# Reading an antibody interface with a Streptomyces ArsR family regulator

The target, an ArsR family transcriptional regulator from Streptomyces: MSARMEAATPAVRRAVRALFTEQPYRHLGTGEVLAYCQAHGATSCRLLVRQVLEALAASGLLERLGPDNGRVYRLIRAEDGR

The starting antibody Fv, heavy and light variable domains: VH: QVQLKESGPGLVAPSQSLSITCTVSGFSLTSYVVNWVRQPPGKGLEWLGMIWPSGLTFYNSALKSRLSISKDNSKSQVFLKMNSLHTDDTARYYCAREDPTELDYWGQGTTLTVSS VL: DIQMTQSPASLSASVGETVTITCRASGNVYKALAWYQQKQGKSPQLLVYYADKLHDGVPSRFSGSGSGTQYSLKINSLQPEDFGSYYCQHSLGSSYTFGGGTKLEIK

The two are predicted to dock like this:
Amino acid sequence: MSARMEAATPAVRRAVRALFTEQPYRHLGTGEVLAYCQAHGATSCRLLVRQVLEALAASGLLERLGPDNGRVYRLIRAEDGR
Amino acid sequence: QVQLKESGPGLVAPSQSLSITCTVSGFSLTSYVVNWVRQPPGKGLEWLGMIWPSGLTFYNSALKSRLSISKDNSKSQVFLKMNSLHTDDTARYYCAREDPTELDYWGQGTTLTVSS
Amino acid sequence: DIQMTQSPASLSASVGETVTITCRASGNVYKALAWYQQKQGKSPQLLVYYADKLHDGVPSRFSGSGSGTQYSLKINSLQPEDFGSYYCQHSLGSSYTFGGGTKLEIK
Repeated sequence: MSARMEAATPAVRRAVRALFTEQPYRHLGTGEVLAYCQAHGATSCRLLVRQVLEALAASGLLERLGPDNGRVYRLIRAEDGR
Repeated sequence: QVQLKESGPGLVAPSQSLSITCTVSGFSLTSYVVNWVRQPPGKGLEWLGMIWPSGLTFYNSALKSRLSISKDNSKSQVFLKMNSLHTDDTARYYCAREDPTELDYWGQGTTLTVSS
Repeated sequence: DIQMTQSPASLSASVGETVTITCRASGNVYKALAWYQQKQGKSPQLLVYYADKLHDGVPSRFSGSGSGTQYSLKINSLQPEDFGSYYCQHSLGSSYTFGGGTKLEIK
């Protein structure tokens, strides 16, 4: 991870968390999340967005769904996690 | 009281542009996604696009080159613009509120006729 | 984009009958699917969300079901007010698609 990507990671993580908090029922792919991050000045780097999404899925905030080339993410909610 | 109301030109010539305004009340455009849907006479529903609270827009891929959605949060208005009209664009145009990802309130729709 | 194939396109039934309308998605939509009813000359109205949850005020004779790529709307004991058109729609990602519709007519 470049020094520039590492410096941008906290802003991207905040933007992605905000997006899923604002839209807690939506199923979003990397493309939609990237568009949001670009619009909010957090990043234009698709790789960084994917890395943040994968990290949030690994930590249990997001559920990742579908195959590698059709992956979507959604917020894990209490009723869904049961 | 959630309400949406579309207003547009009614009749437009081919090759011109369409501009339709959706005026909303009972909810804030800073909190809800608004969708645009059209229905040609005697035919089914066609999704056109949506605008998120953040202002981010997404469009039907077949129509994306001709569509533009924008809004003015302070006026509670959402705008649909479509360029390069042709007679196949004749339809009833609806705006609808999305909550959480379903269209729970719809306007009455406004009819657009594209005719020379 | 995910295509929605809705069947049948047209259906005739009598008051009191039970009918089933189906939608097939070209890819998994993870129950992000809704059903709408449109009566002649009116705007569509939401019936079912998240594949199987009834919208507020919708009569219990309506039910949705399905997962993956196959979804159904069932109407038990048809009433005169149930005749009209029905549409499914997925809300996966950022490109929504309606099914082609089913016109339910009185026999």

The site centers on the target loop carrying Y25, R26, H27 and L28. To one side lies a helix bearing E32, A35 and Y36, and to the other are strand residues L65, V72 and R74. Heavy-chain W52, L56 and F58 cover the helical side, light-chain Y30 and Y50 reach the strands, and both CDR3 loops meet the central loop. Target R26 forms a salt bridge with heavy-chain E98 and a hydrogen bond with light-chain Y96.

Residues are numbered sequentially along each chain. All structures and binding effects here are computed predictions, with no experimental measurement behind them. Each variant is built on the best design so far, the incumbent, and compared with it.

## The heavy-chain loops

Heavy-chain V33L is predicted to be very harmful. The original CDR-H1 valine only grazes target Q23 and R26, and with leucine the complex cannot be placed reliably. Such light contact might suggest room to grow, but the longer side chain probably crowds R26 and its partners. The starting design remains the incumbent.

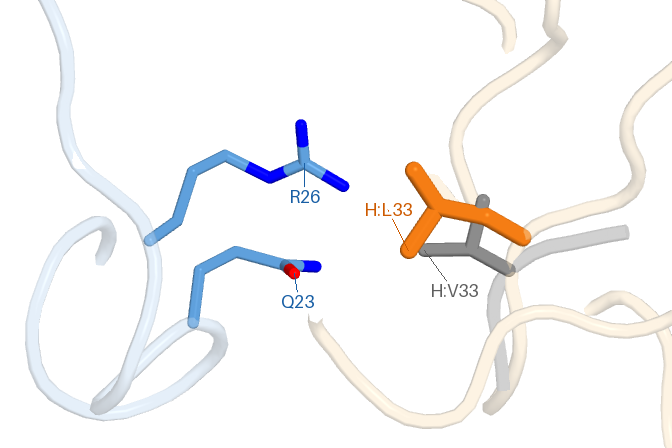
Heavy-chain V33L near target Q23 and R26, with the old side chain gray, the new one orange and target residues blue. These views use one predicted model apiece and draw its polar contacts as dashes; the description keeps to bonds found in a majority of the models.

Heavy-chain L56I together with heavy-chain P100L leaves predicted affinity about level. Isoleucine keeps leucine's contacts with target A35 and Y36 and adds A39, while the new leucine at 100 rests against target Y25 as proline did. Both sites stay nonpolar, which may explain the tolerance. Neither substitution is kept.

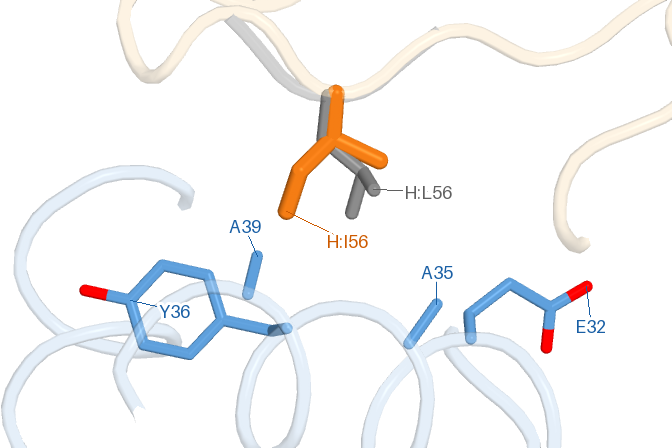
Heavy-chain L56I with target E32, A35, Y36 and A39.

## Target H27, E32 and the C-terminus

With light-chain G93L, predicted affinity rises. The CDR-L3 glycine offers only a backbone-to-backbone hydrogen bond with target H27. Leucine preserves it and adds packing against target L28, E32 and V72, apparently filling vacant space with a nonpolar side chain. This variant becomes the incumbent.

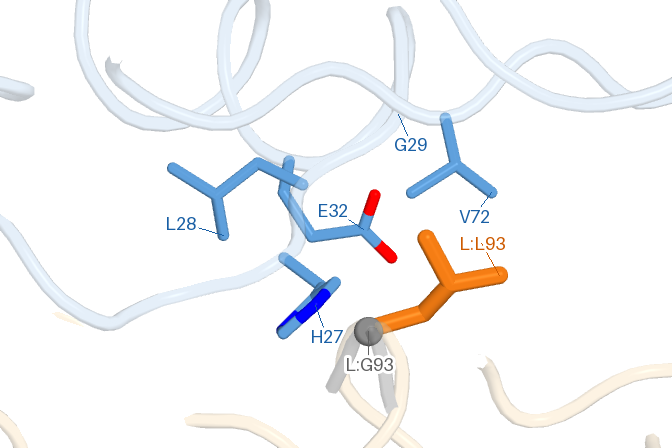
Light-chain G93L among target H27, L28, G29, E32 and V72.

Heavy-chain E102G is predicted to be harmless, though no improvement. The glutamate forms a salt bridge with R82, the target's last residue, whereas glycine has no lasting contact. Elsewhere, heavy-chain P53 gains target E22, heavy-chain T101 loses target R26, and light-chain Y30 loses its hydrogen bond to the target G66 backbone. A salt bridge to a presumably mobile terminus may be worth little. E102 stays.

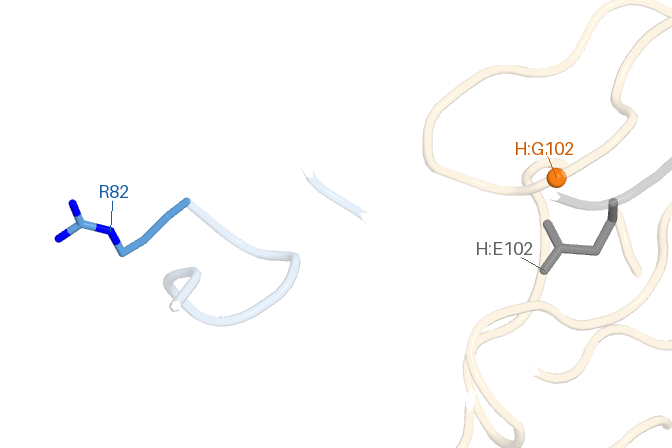
Heavy-chain E102G beside target R82.

Light-chain L93D sends predicted affinity down sharply. Leucine lies against target L28, E32 and V72, while the aspartate variant has no dependable modelled pose. A likely reason is that a short, charged side chain is costly to bury among nonpolar groups, especially beside the like charge of E32. Leucine is retained.

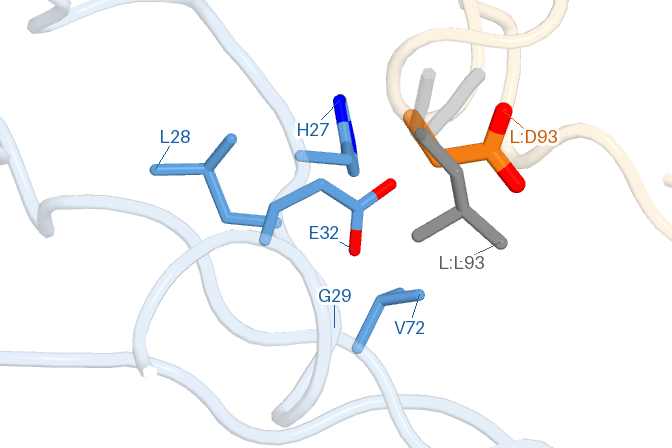
Light-chain L93D with target H27, L28, G29, E32 and V72.

The heavy-chain F58L variant is far inferior by the score. Either residue packs against target E32, but with leucine, heavy-chain W52 loses target Q23 and heavy-chain L56 loses target Y36. The broad phenylalanine ring may therefore help seat the whole CDR-H2 loop, and it is kept.

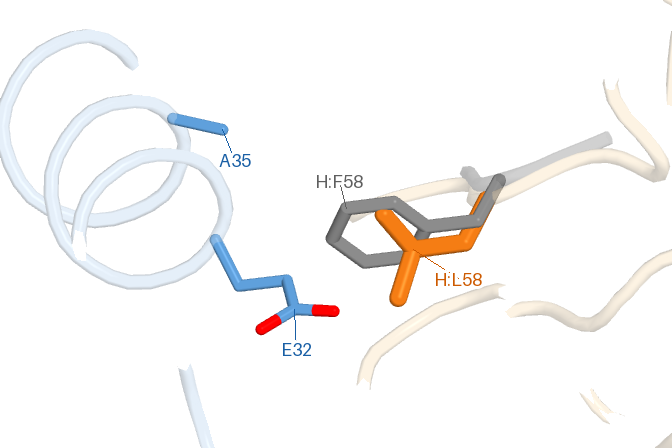
Heavy-chain F58L next to target E32 and A35.

Predicted affinity scarcely moves with light-chain L93K. Lysine keeps the backbone bond to target H27 and the packing on E32 and V72, but gives up L28; light-chain Y30 gains target V72. No salt bridge to E32 appears. Lysine's flexible hydrocarbon stem probably stands in for leucine while letting the charge escape burial. The incumbent is unchanged.

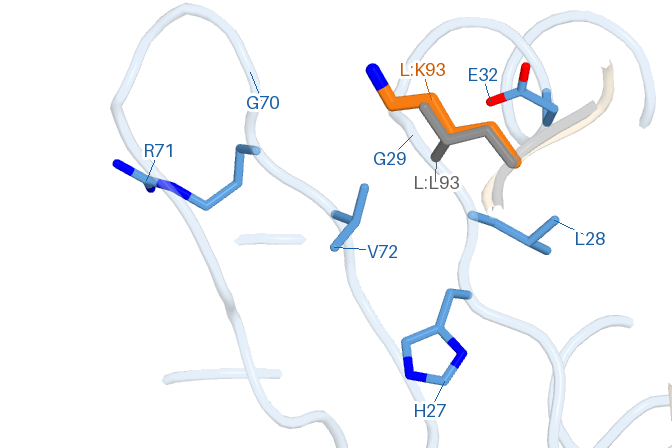
Light-chain L93K with target H27, L28, G29, E32, G70, R71 and V72.

## The light-chain face and the target strands

Light-chain Y30N is predicted to be strongly harmful. The CDR-L1 tyrosine lies on target L65 and hydrogen-bonds to the backbone of G66. Asparagine still touches L65 but bonds to target H27 instead. One hydrogen bond replaces another, so the loss plausibly reflects the ring's surface and reach. Y30 stays.

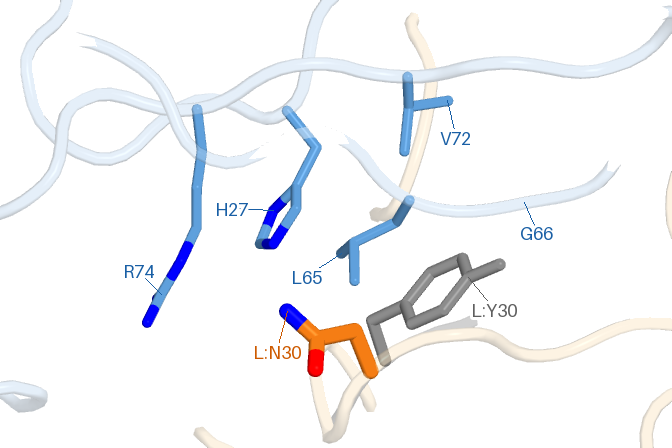
Light-chain Y30N near target H27, L65, G66, V72 and R74.

When light-chain Y30E is combined with light-chain S94R, predicted affinity falls steeply. In the incumbent, Y30 engages target L65 and G66, and S94 touches and hydrogen-bonds to target E32. The variant yields no trustworthy pose, so its contacts are unknown. Losing the ring could matter, as with asparagine, but the pair cannot apportion blame. Both are discarded.

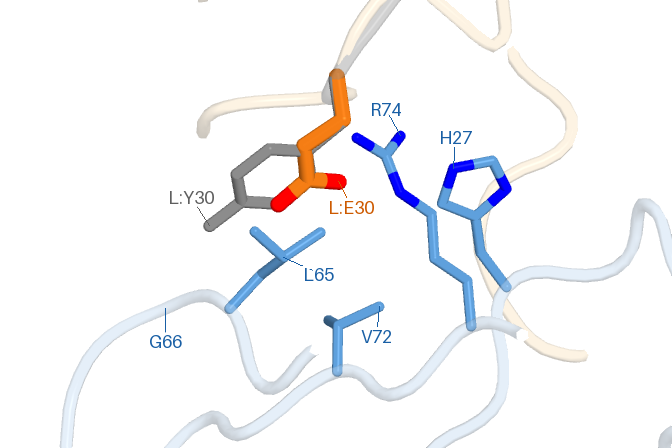
Light-chain Y30E, with the variant laid onto the earlier design's pose, near target H27, L65, G66, V72 and R74.

Light-chain L93Y is much inferior by the score. Tyrosine keeps the target H27 backbone bond and the V72 contact, but exchanges L28 and E32 for G29 and a hydrogen bond to the G70 backbone. Heavy-chain W52 also loses target Q23. The rigid ring seems unable to sit where leucine does, and leucine remains.

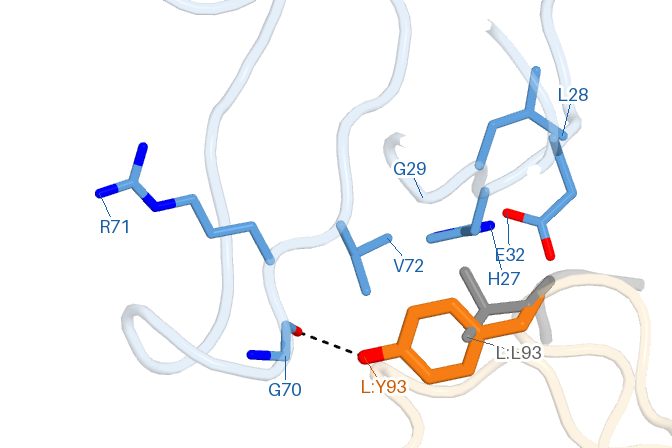
Light-chain L93Y with target H27, L28, G29, E32, G70, R71 and V72.

## Target R26 and the neighboring helix

Heavy-chain V33T is predicted to be helpful. Where valine merely brushes target Q23 and R26, threonine makes a hydrogen bond to R26. It has nearly valine's shape, with a hydroxyl replacing a methyl, so it can offer the arginine a polar partner without leucine's extra bulk. The new incumbent carries this substitution and light-chain G93L.

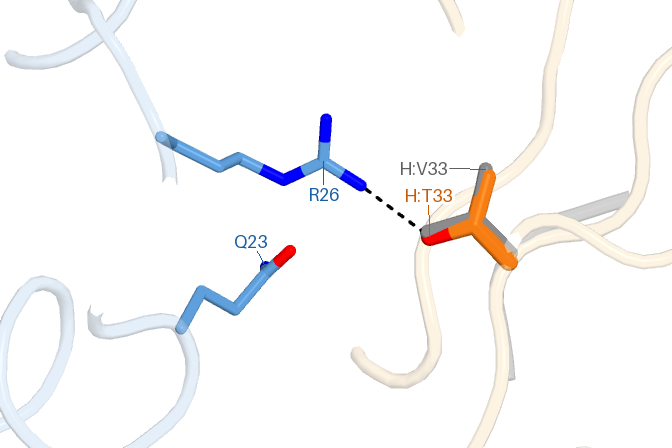
Heavy-chain V33T beside target Q23 and R26.

Predicted affinity falls with light-chain S94R alone. Serine packs against target E32 and hydrogen-bonds to it; arginine keeps the packing, forms a salt bridge with E32 and bonds to the target G31 backbone. These attractive-looking contacts do not explain the decline, though ordering and desolvating a long side chain may cost more than they return. Serine stays.

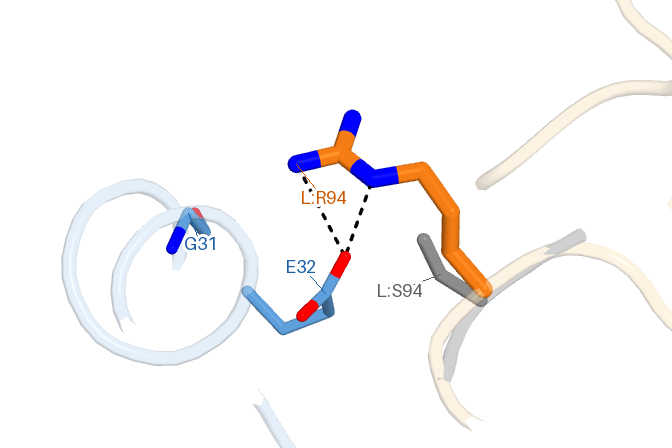
Light-chain S94R with target G31 and E32.

Heavy-chain L56F proves far inferior by the score. Leucine touches both target A35 and Y36, but phenylalanine touches only A35, and heavy-chain W52 loses Y36 too. In this setting the ring appears to disturb how CDR-H2 meets the helix. The substitution is dropped.

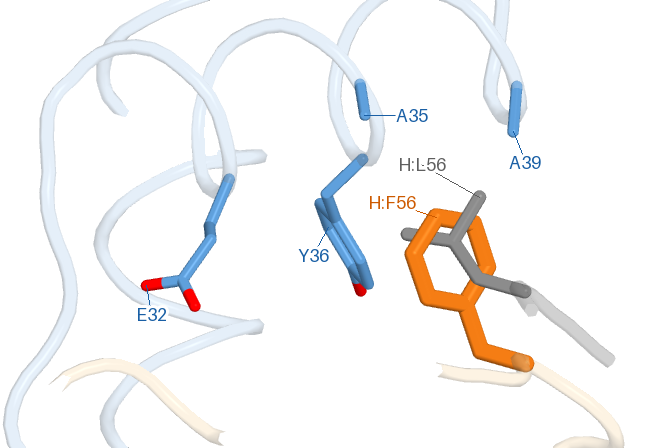
Heavy-chain L56F against target E32, A35, Y36 and A39.

## The CDR3 loops and the rim of the site

Pairing heavy-chain P100K with light-chain L92I makes predicted affinity rise. Proline packs on target Y25 and R82; lysine keeps Y25 and hydrogen-bonds to R82 through its backbone, perhaps because removing the proline ring frees the loop. Isoleucine contacts target H27 as leucine did. Light-chain Y30 gains target H27, while heavy-chain W52 loses target Q23 and light-chain Y49 loses target R82. Neither substitution can be credited separately, and both enter the incumbent.

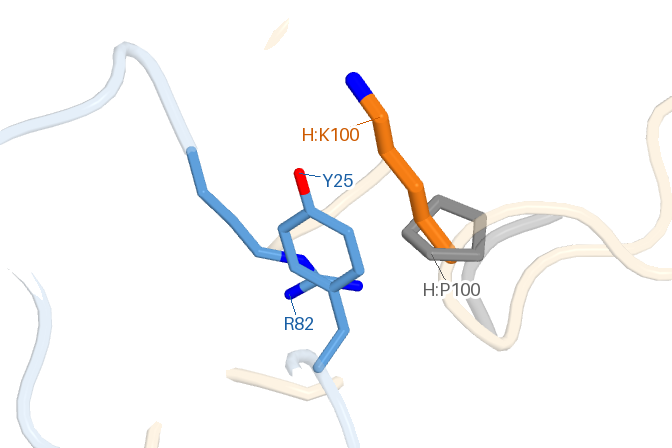
Heavy-chain P100K with target Y25 and R82.

Heavy-chain T101Y with light-chain L93H is predicted to be severely harmful. Threonine packs on target Y25 and R26 and hydrogen-bonds to R82, whereas tyrosine retains only Y25. Histidine keeps the backbone bond to target H27 but trades L28 for V72. Heavy-chain K100 and E102 and light-chain Y50 all lose their R82 contacts. Either ring could be responsible, and neither is adopted.

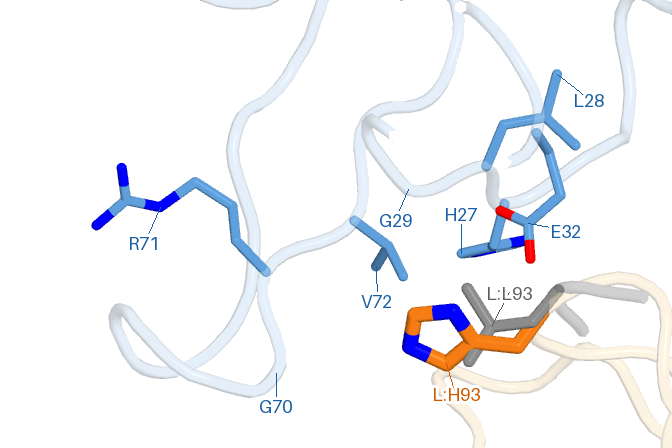
Light-chain L93H with target H27, L28, G29, E32, G70, R71 and V72.

Heavy-chain L56F, this time with light-chain Y50D, is roughly even with the incumbent by the score. Phenylalanine now keeps target A35 and Y36 and adds A39. Aspartate replaces tyrosine's hydrogen bond to target R74 and packing on R82 with a salt bridge to R82. Heavy-chain W52 trades target L28 for Q23, light-chain L93 regains target E32, and heavy-chain K100 loses its R82 bond. The fit of phenylalanine seems to depend on context, but since the incumbent has also changed, Y50D cannot be called the rescuer. Neither is carried forward.

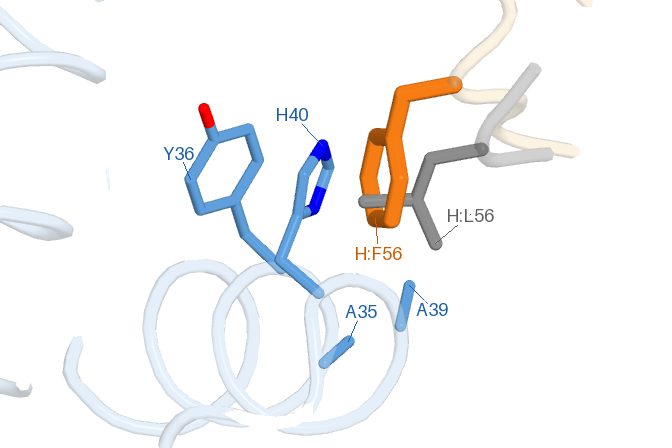
Heavy-chain L56F with target A35, Y36, A39 and H40.

Heavy-chain S54T is predicted to be harmless. Serine hardly reaches target H40, and threonine, with its extra methyl, packs against it. This peripheral contact seems too minor to matter, so serine is kept.

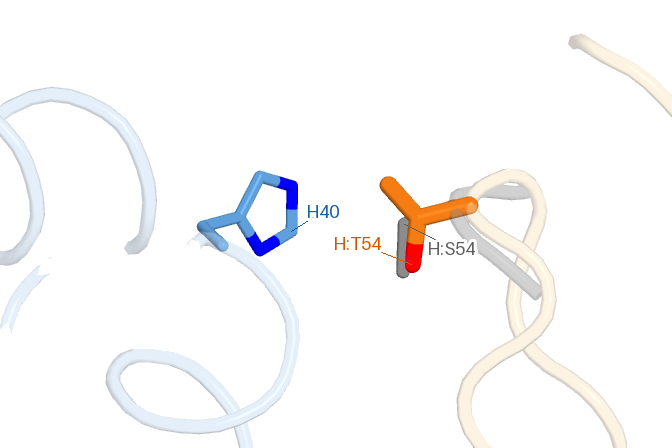
Heavy-chain S54T beside target H40.

## The assembled interface

The best design overall combines heavy-chain V33T and P100K with light-chain L92I and G93L. Its predicted affinity is far above that of the start, and its interface is modelled with confidence.

Its sequence: VH: QVQLKESGPGLVAPSQSLSITCTVSGFSLTSYTVNWVRQPPGKGLEWLGMIWPSGLTFYNSALKSRLSISKDNSKSQVFLKMNSLHTDDTARYYCAREDKTELDYWGQGTTLTVSS VL: DIQMTQSPASLSASVGETVTITCRASGNVYKALAWYQQKQGKSPQLLVYYADKLHDGVPSRFSGSGSGTQYSLKINSLQPEDFGSYYCQHSILSSYTFGGGTKLEIK

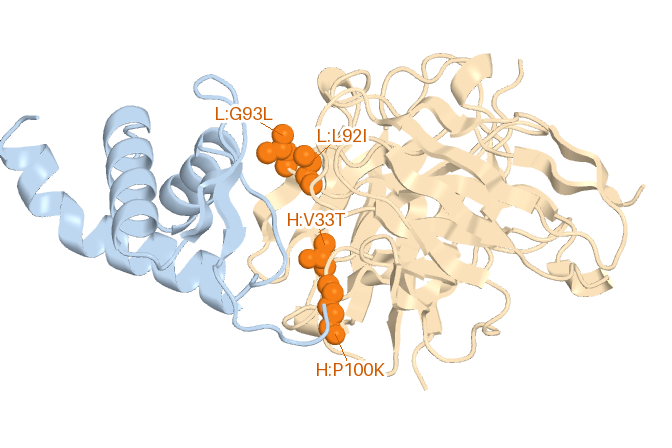
The whole final complex, with the target pale blue, the binder pale orange and side chains that differ from the start as orange spheres.

## What this target wants from a binder

The predictions favor a close, polar setting for target R26, supplied by heavy-chain T33 and E98 and light-chain Y96. Heavy-chain position 33 does best small and hydroxyl-bearing, and poorly with leucine. At light-chain 93, they favor a backbone bond to target H27 plus a flexible side chain with nonpolar surface: leucine, or equally lysine, rather than aspartate or tyrosine.

On the flanks, they favor aromatic rings at light-chain 30, over target L65 and V72, and at heavy-chain 58, against target E32. Light-chain 94 meets E32 better as serine than as arginine. Heavy-chain W52 covers target L19, R26 and L28, while an aliphatic residue at heavy-chain 56 is the safer partner for target A35 and Y36. Heavy-chain K100 and light-chain I92 are supported as a pair, with heavy-chain T101 retained against target Y25 and R26.

Above all, the predictions favor preserving this fit. Avoid stripping the flanking rings, adding bulk at the center, or assuming that a salt bridge to target E32 or R82 will improve the design.